A minibinder against a Roseobacteraceae lipocalin-domain protein

The surface covered by the binder combines a helix, a short stretch of strand and neighboring loops, with nonpolar side chains lying among charged and polar ones. It belongs to a lipocalin/cytosolic fatty-acid binding domain-containing protein from Roseobacteraceae.

Target sequence: MKLRVSLFSLLLLAACATAPTGPGYRDTGQPLSVTTRSDHARLSGDWVLRAATPPTPDMAGLVAVGFHPGETDTFTFTRRVCDAGGACETRRITRPATVLGPNRWRLSGPSGALELWVVWVDEGYRTAAIGTPDGSFGWVLDRAASGGGDRITAAREILEFNGYDEGALRMRPEGDNT

Starting binder sequence: SAAEIRAQLRRMRNRYIRQSSSPEKVSIIRSFLDEFLEEVDAADEEENAEQLEQLRERLQRLEQLLDRFVSRQRQQ

The predicted pose of the binder on its target:
């Protein structure tokens, strides 16, 4: 019956809280679907961000997401980060992912966990809709920086069907001029 | 019932594919309806009546989504 053990246990339990599950861009009373397409070899590689909810600070300037399946699945986030002087650089960070199930991953981050669900991917693996249960982010990804208007619109509509607020996913300018 | 949901999905597939103006839109519609049907089949196989009722309610929203998708104009 020693009190000192309970104090450390309380601190560790508090660290399990998912504090960064903040305000969402979706109605969490709606279910969130996961695509049944599980060909991870075809999902791999680089994807350009075509539409997104407003980013958290650690994802500010996000322009691309890479998926690399393997013994440990990893995700690479490419950001364009500009300093106060107006100089910009491309910053790339690779994070290991814990598999939660087919097309579902959890990544650790400075602002808390990122839970990535592939809600939809088109038959040709050219466009993907990415969501998360708490709605803290949503992405439309495409293999190219431009084109594919039908697929991009479908991906946004599918996220809205899954509870994302209308207009929450802001379209990125097409092309590589950003 | 699952049978009723499947019948509605077949009618929707036929209607929206007929309304679609491009092979790409047809492919997208077919793909999404097939994935929805897989959820229905899984719920039916598990005899999950509550999930089947939720899927039935979502079917109306799916129809609204497809109406918007086939009617949207592409602006650059």
């Amino acid at each position: 019956m020693k009190l000192r053990v309970s104090l450390f246990s309380l601190l560790l339990l508090a660290a399990c809280a998912t504090a960064p599950t903040g305000p969402g861009y979706r109605d969490t009373g709606q279910p969130l679907s996961v695509t049944t397409r599980s060909d991870h070899a075809r999902l791999s590689g680089d994807w350009v961000l075509r539409a997104a909810t407003p980013p958290t600070p650690d994802m500010a300037g996000l322009v691309a997401v890479g998926f690399h399946p393997g013994e440990t699945d990893t995700f690479t986030f490419t950001r364009r980060v500009c300093d106060a002087g107006g100089a910009c650089e491309t910053r790339r960070i690779t994070r290991p992912a814990t598999v939660l199930g087919p097309n579902r991953w959890r990544l650790s981050g400075p602002s808390g966990a990122l839970e990535l669900w592939v809600v939809w991917v088109d038959e040709g693996y050219r466009t993907a809709a990415i969501g998360t249960p708490d709605g803290s982010f949503g992405w439309v990804l495409d293999r190219a920086a431009s084109g594919g208007g039908d697929r991009i619109t479908a991906a946004r509509e599918i996220l809205e069907f899954n509870g994302y607020d209308e207009g929450a996913l802001r379209m990125r300018p097409e092309g590589d001029n950003t | 019932s699952a049978a009723e949901i499947r019948a509605q999905l077949r009618r929707m597939r036929n209607r929206y594919i007929r309304q679609s103006s491009s092979p790409e839109k047809v492919s997208i519609i077919r793909s999404f309806l097939d994935e929805f049907l897989e959820e229905v089949d899984a719920a039916d196989e598990e005899e999950n009546a509550e999930q089947l009722e939720q899927l039935r309610e979502r079917l109306q929203r799916l129809e609204q989504l497809l109406d918007r998708f086939v009617s949207r104009q592409r602006q650059q």

The 76-residue binder lays its second helix across the target's S33 to R37 loop and against D150 and R151, while its third helix follows target A154, E157 and F161. All structures and effects on binding are computed, and none has been tested experimentally. Each step edits the baseline, meaning the best design so far.

Step 1 changes K to V at position 25 and E to M at position 35. The lysine rests on target D150, while the glutamate hydrogen-bonds to T35 and pairs with R37. With the binder so modified, predicted affinity holds about steady, and the baseline stays. The valine only grazes D150, and the methionine lies against target S33 and I158. New packing may offset the lost polar bonds.

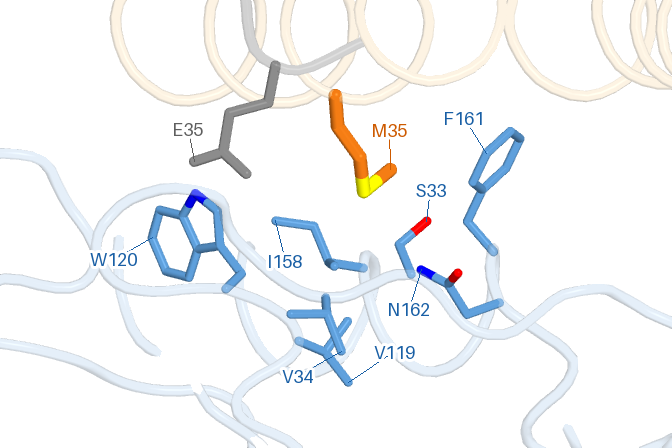
E to M at position 35 near target S33, I158 and F161, with the old side chain gray, the new one orange and target residues blue. Dashes in these pictures mark polar contacts in a single prediction; the text goes by what most predictions agree on, which may be fewer bonds.

Step 2 changes Y to Q at position 16, a first-helix site with no lasting target contact. The predicted verdict is neutral, and the edit is dropped. Glutamine also stays clear of the target, which probably explains the indifference.

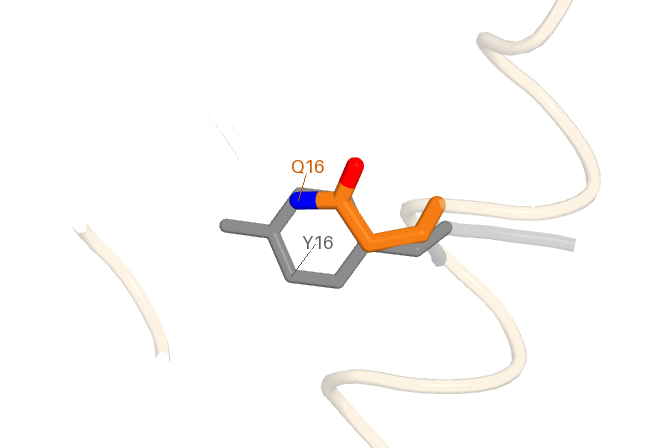
Y to Q at position 16, with no target residue close enough to draw.

Step 3 changes L to A at position 65, where leucine lies against target E157 and F161. When this enters the baseline, modeled binding is essentially unchanged, so leucine stays. Alanine hardly reaches either residue, but binder F32 and R68 now press on target E157, perhaps compensating.

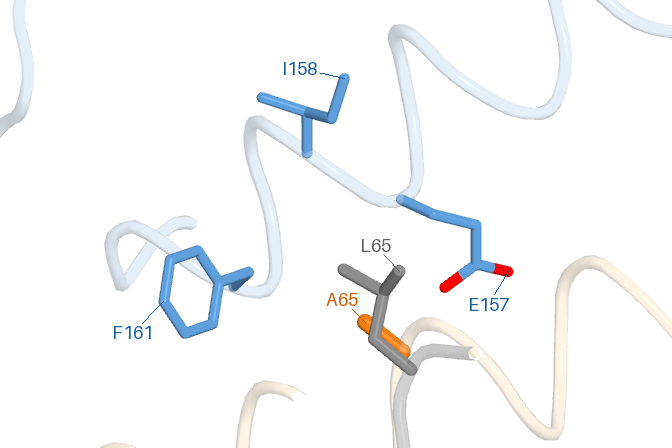
L to A at position 65, beside target E157, I158 and F161.

Step 4 changes R to F at position 68 and F to V at position 69. The arginine forms a salt bridge with target E157, and the original phenylalanine covers A154. Binding is expected to decrease sharply, and both edits are discarded. No reliable bound arrangement emerges, so new contacts cannot be read. Losing the charge pair, the ring at 69 or both could be responsible.

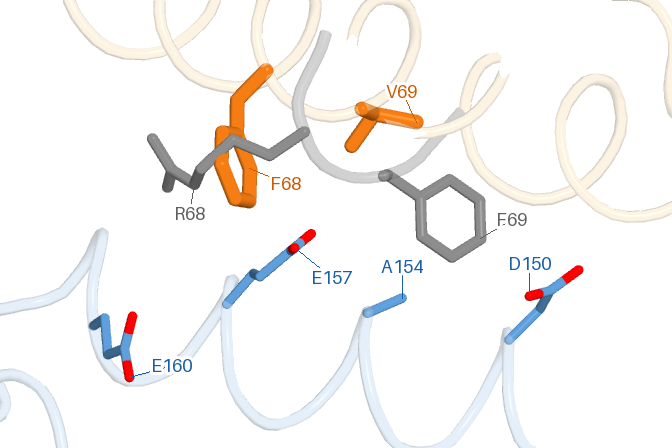
R to F at position 68 and F to V at position 69, with target D150, A154, E157 and E160.

Step 5 changes F to Y at position 36, whose ring meets target F161. Predicted affinity goes up greatly, and this becomes the baseline. Tyrosine keeps the ring contact, and binder R61 gains a hydrogen bond to the backbone of target E160. The hydroxyl may suit a partly exposed site, but it has no evident target partner, and the contacts do not explain so large a gain.

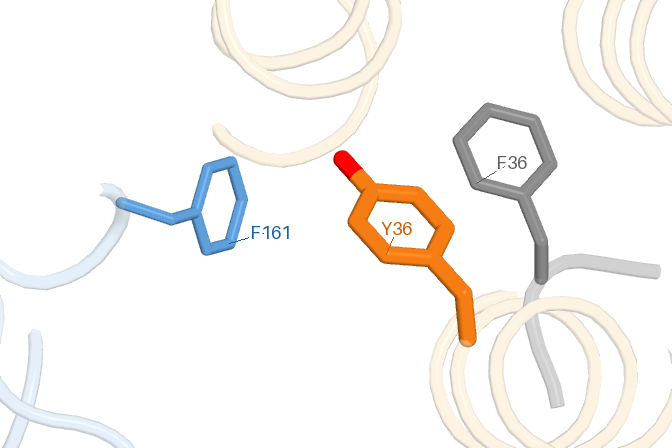
F to Y at position 36, beside target F161.

Step 6 changes I to T at position 17, which lacks any stable contact with the target. The predicted effect is stronger binding, and the edit is kept. Threonine is likewise off the interface, although binder F69 now also touches target E157. Any benefit is presumably indirect.

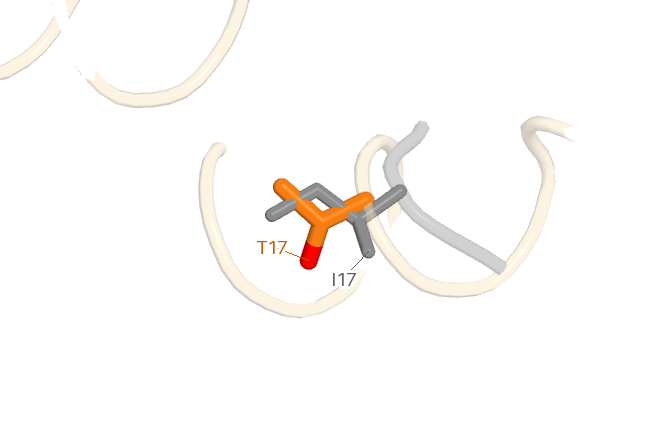
I to T at position 17, with no target residue within drawing range.

Step 7 changes F to N at position 69, where the ring spans target T153, A154 and E157. Through this edit, computed affinity falls steeply, and phenylalanine stays. Asparagine hydrogen-bonds to E157, but the binder shifts and its R61 lets go of target F161. Together with step 4, this suggests that a large nonpolar side chain here seats the third helix.

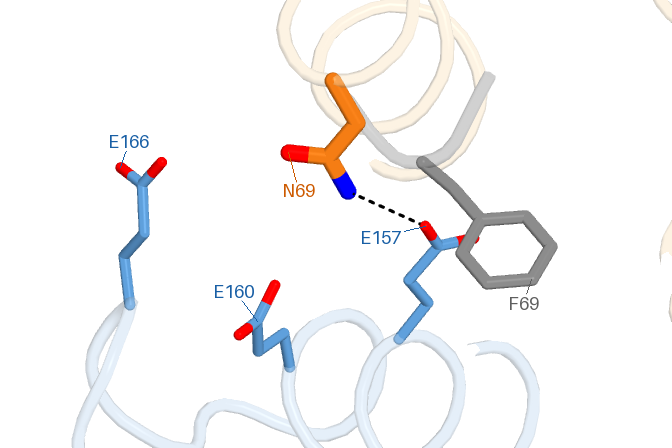
F to N at position 69, with the old binder laid onto the new pose near target E157, E160 and E166.

Step 8 changes E to D at position 35 and L to F at position 62. The glutamate bonds to target T35, T36 and R37, and the leucine touches F161. The computed verdict is a gain, and both edits carry forward. Aspartate keeps the salt bridge and bonds to T35 and the T36 backbone while nestling against T35; phenylalanine meets F161. Binder I28 and S31 also gain contact with target W120. A shorter acid may draw the helix closer, or ring packing may help, but their shares cannot be separated.

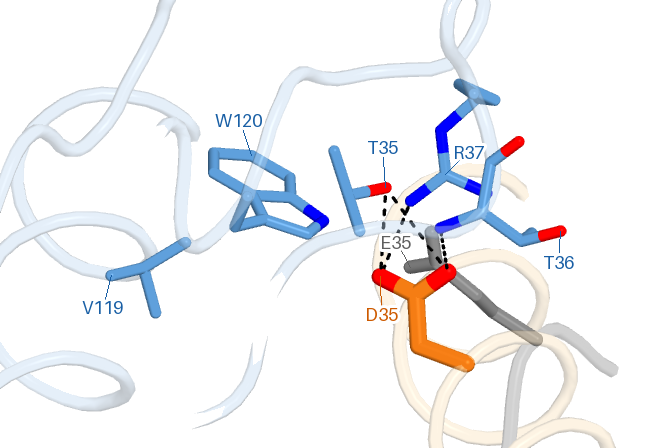
E to D at position 35, among target T35, T36, R37 and W120.

Step 9 changes D to N at position 35 and R to L at position 58. The aspartate holds the target's T35 to R37 stretch, and the arginine lies on P31 and F161. When these enter the baseline, predicted binding is greatly weakened, and neither is kept. Asparagine hydrogen-bonds to the loop without a salt bridge, and leucine keeps F161 but loses P31. Either loss may matter.

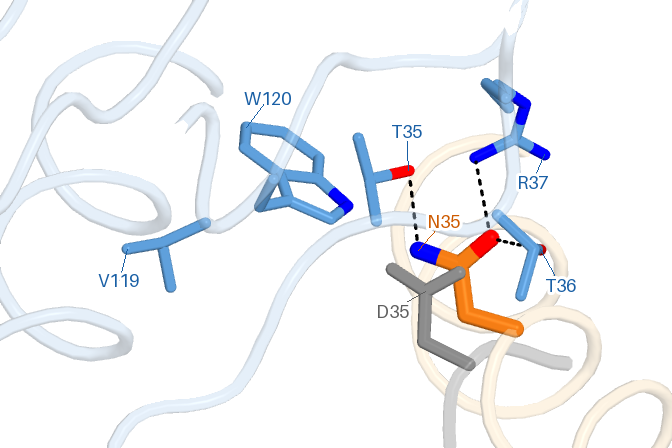
D to N at position 35, facing target T35, T36 and R37.

Step 10 changes K to L at position 25 and E to M at position 38, which rest on target D150 and T36 respectively. Binding is expected to decrease, so the baseline stands. Leucine loses steady contact, whereas methionine still meets T36. Nonpolar side chains may be poorly suited to these polar margins, though neither edit is isolated.

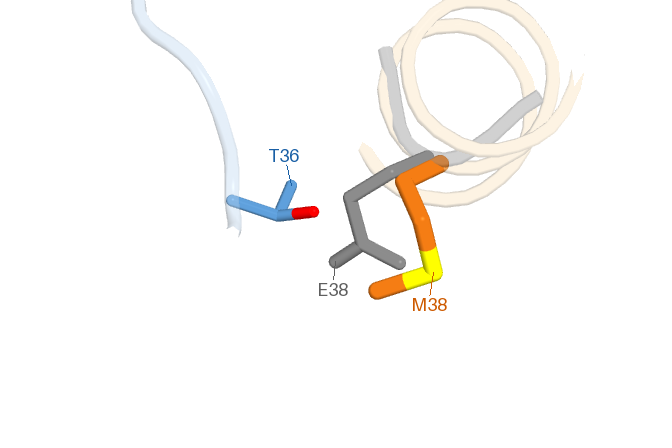
E to M at position 38, beside target T36.

Step 11 changes D to N at position 35, the partner of target R37, and Q to H at position 76, which has no steady partner. Predicted affinity goes far down, and the pair is dropped. Histidine remains free, and asparagine merely leans on target T35. With step 9, this points toward the lost charge. The uncharged methionine of step 1 may have been tolerated because it found alternative packing.

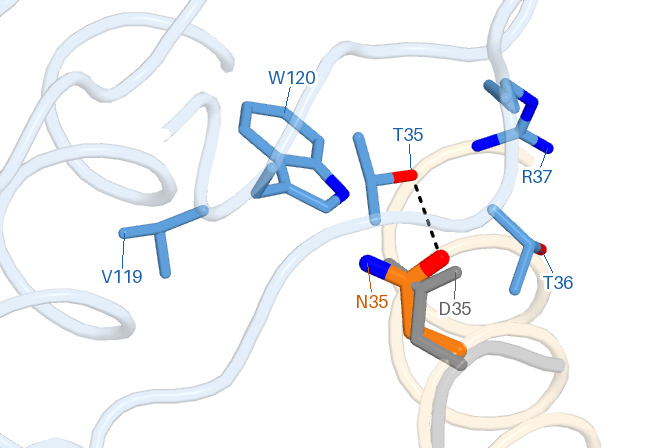
D to N at position 35, near target T35, T36, R37 and W120.

Step 12 changes E to Q at position 39, which hydrogen-bonds to target S33. The expected effect is much weaker binding, and glutamate stays. Glutamine only brushes target S33, V34 and T36, and the binder moves, losing hydrogen bonds to target W120 and E123. The carboxylate, a stronger acceptor than an amide, probably helps fix the helix in place.

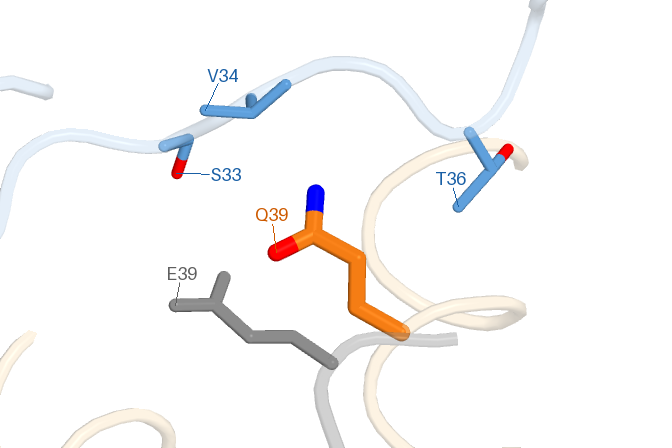
E to Q at position 39, with target S33, V34 and T36.

Step 13 changes E to R at position 24 and K to R at position 25. The glutamate pairs with target R126 and R151, close to D122, and the lysine touches D150. So modified, the binder has far lower predicted affinity, and the edits are rejected. Its placement becomes uncertain. A plausible cause is repulsion between the new arginine at 24 and the target's arginines, although the other edit may contribute.

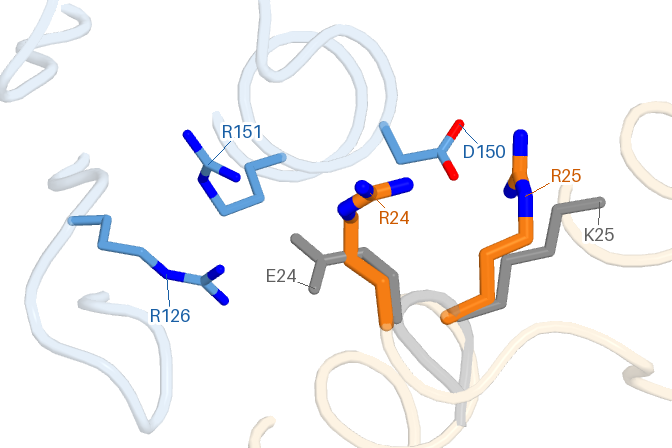
E to R at position 24 and K to R at position 25, laid onto the earlier pose beside target R126, D150 and R151.

Step 14 changes F to L at position 32, whose ring sits among target W120, A154 and I158. The modeled verdict is a loss, and phenylalanine remains. Leucine reaches W120 and I158 but not A154, so it probably underfills this nonpolar patch.

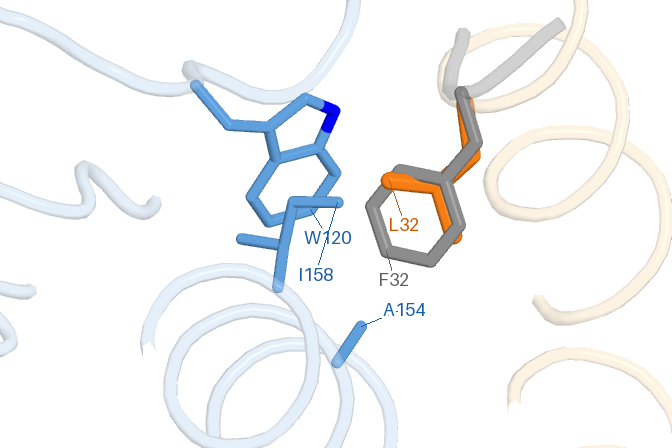
F to L at position 32, among target W120, A154 and I158.

Step 15 changes K to Q at position 25, which rests on target D150, and Q to V at position 73, which has no lasting contact. When these are introduced, predicted binding improves, and both are kept. The new glutamine hydrogen-bonds to D150, and valine settles against target D150 and T153. The directed bond, the extended packing or both may account for the gain.

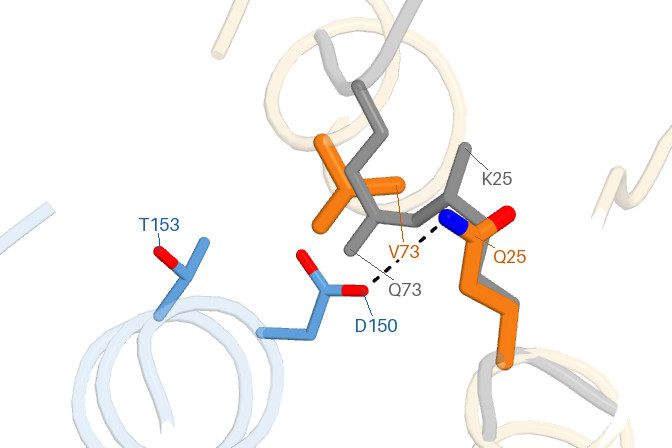
Q to V at position 73 and K to Q at position 25, beside target D150 and T153.

This design is the best overall, carrying T17, Q25, D35, Y36, F62 and V73. It is predicted to bind far better than the start, and its interface is modeled with confidence.

Final binder sequence: SAAEIRAQLRRMRNRYTRQSSSPEQVSIIRSFLDDYLEEVDAADEEENAEQLEQLRERLQRFEQLLDRFVSRVRQQ

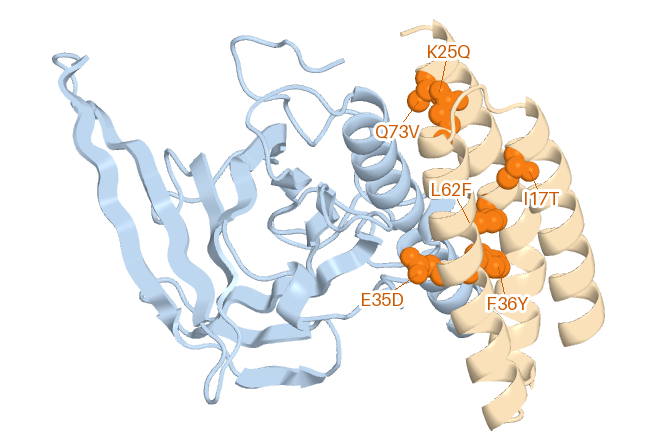
The final complex, with the target pale blue, the binder pale orange and side chains that differ from the start as orange spheres.

The predictions favor an aromatic center on the binder: F32 against target W120, A154 and I158, F69 over A154, and Y36 against F161. Binder F62 also meets F161, though its benefit is not isolated. Around this center they favor acids, with binder E24 facing target R151, binder D35 facing target R37 and binder E39 facing target S33. A hydrogen-bonding side chain at binder position 25 and a small nonpolar one at 73 are favored as a pair near target D150. Threonine at 17 appears to help indirectly, while positions 16 and 65 tolerate the replacements tried. The predictions argue against shrinking the rings at 32 and 69, turning the acids at 35 and 39 into amides and, on the evidence of paired edits, reversing the charge at 24 or making positions 38, 58 and 68 nonpolar.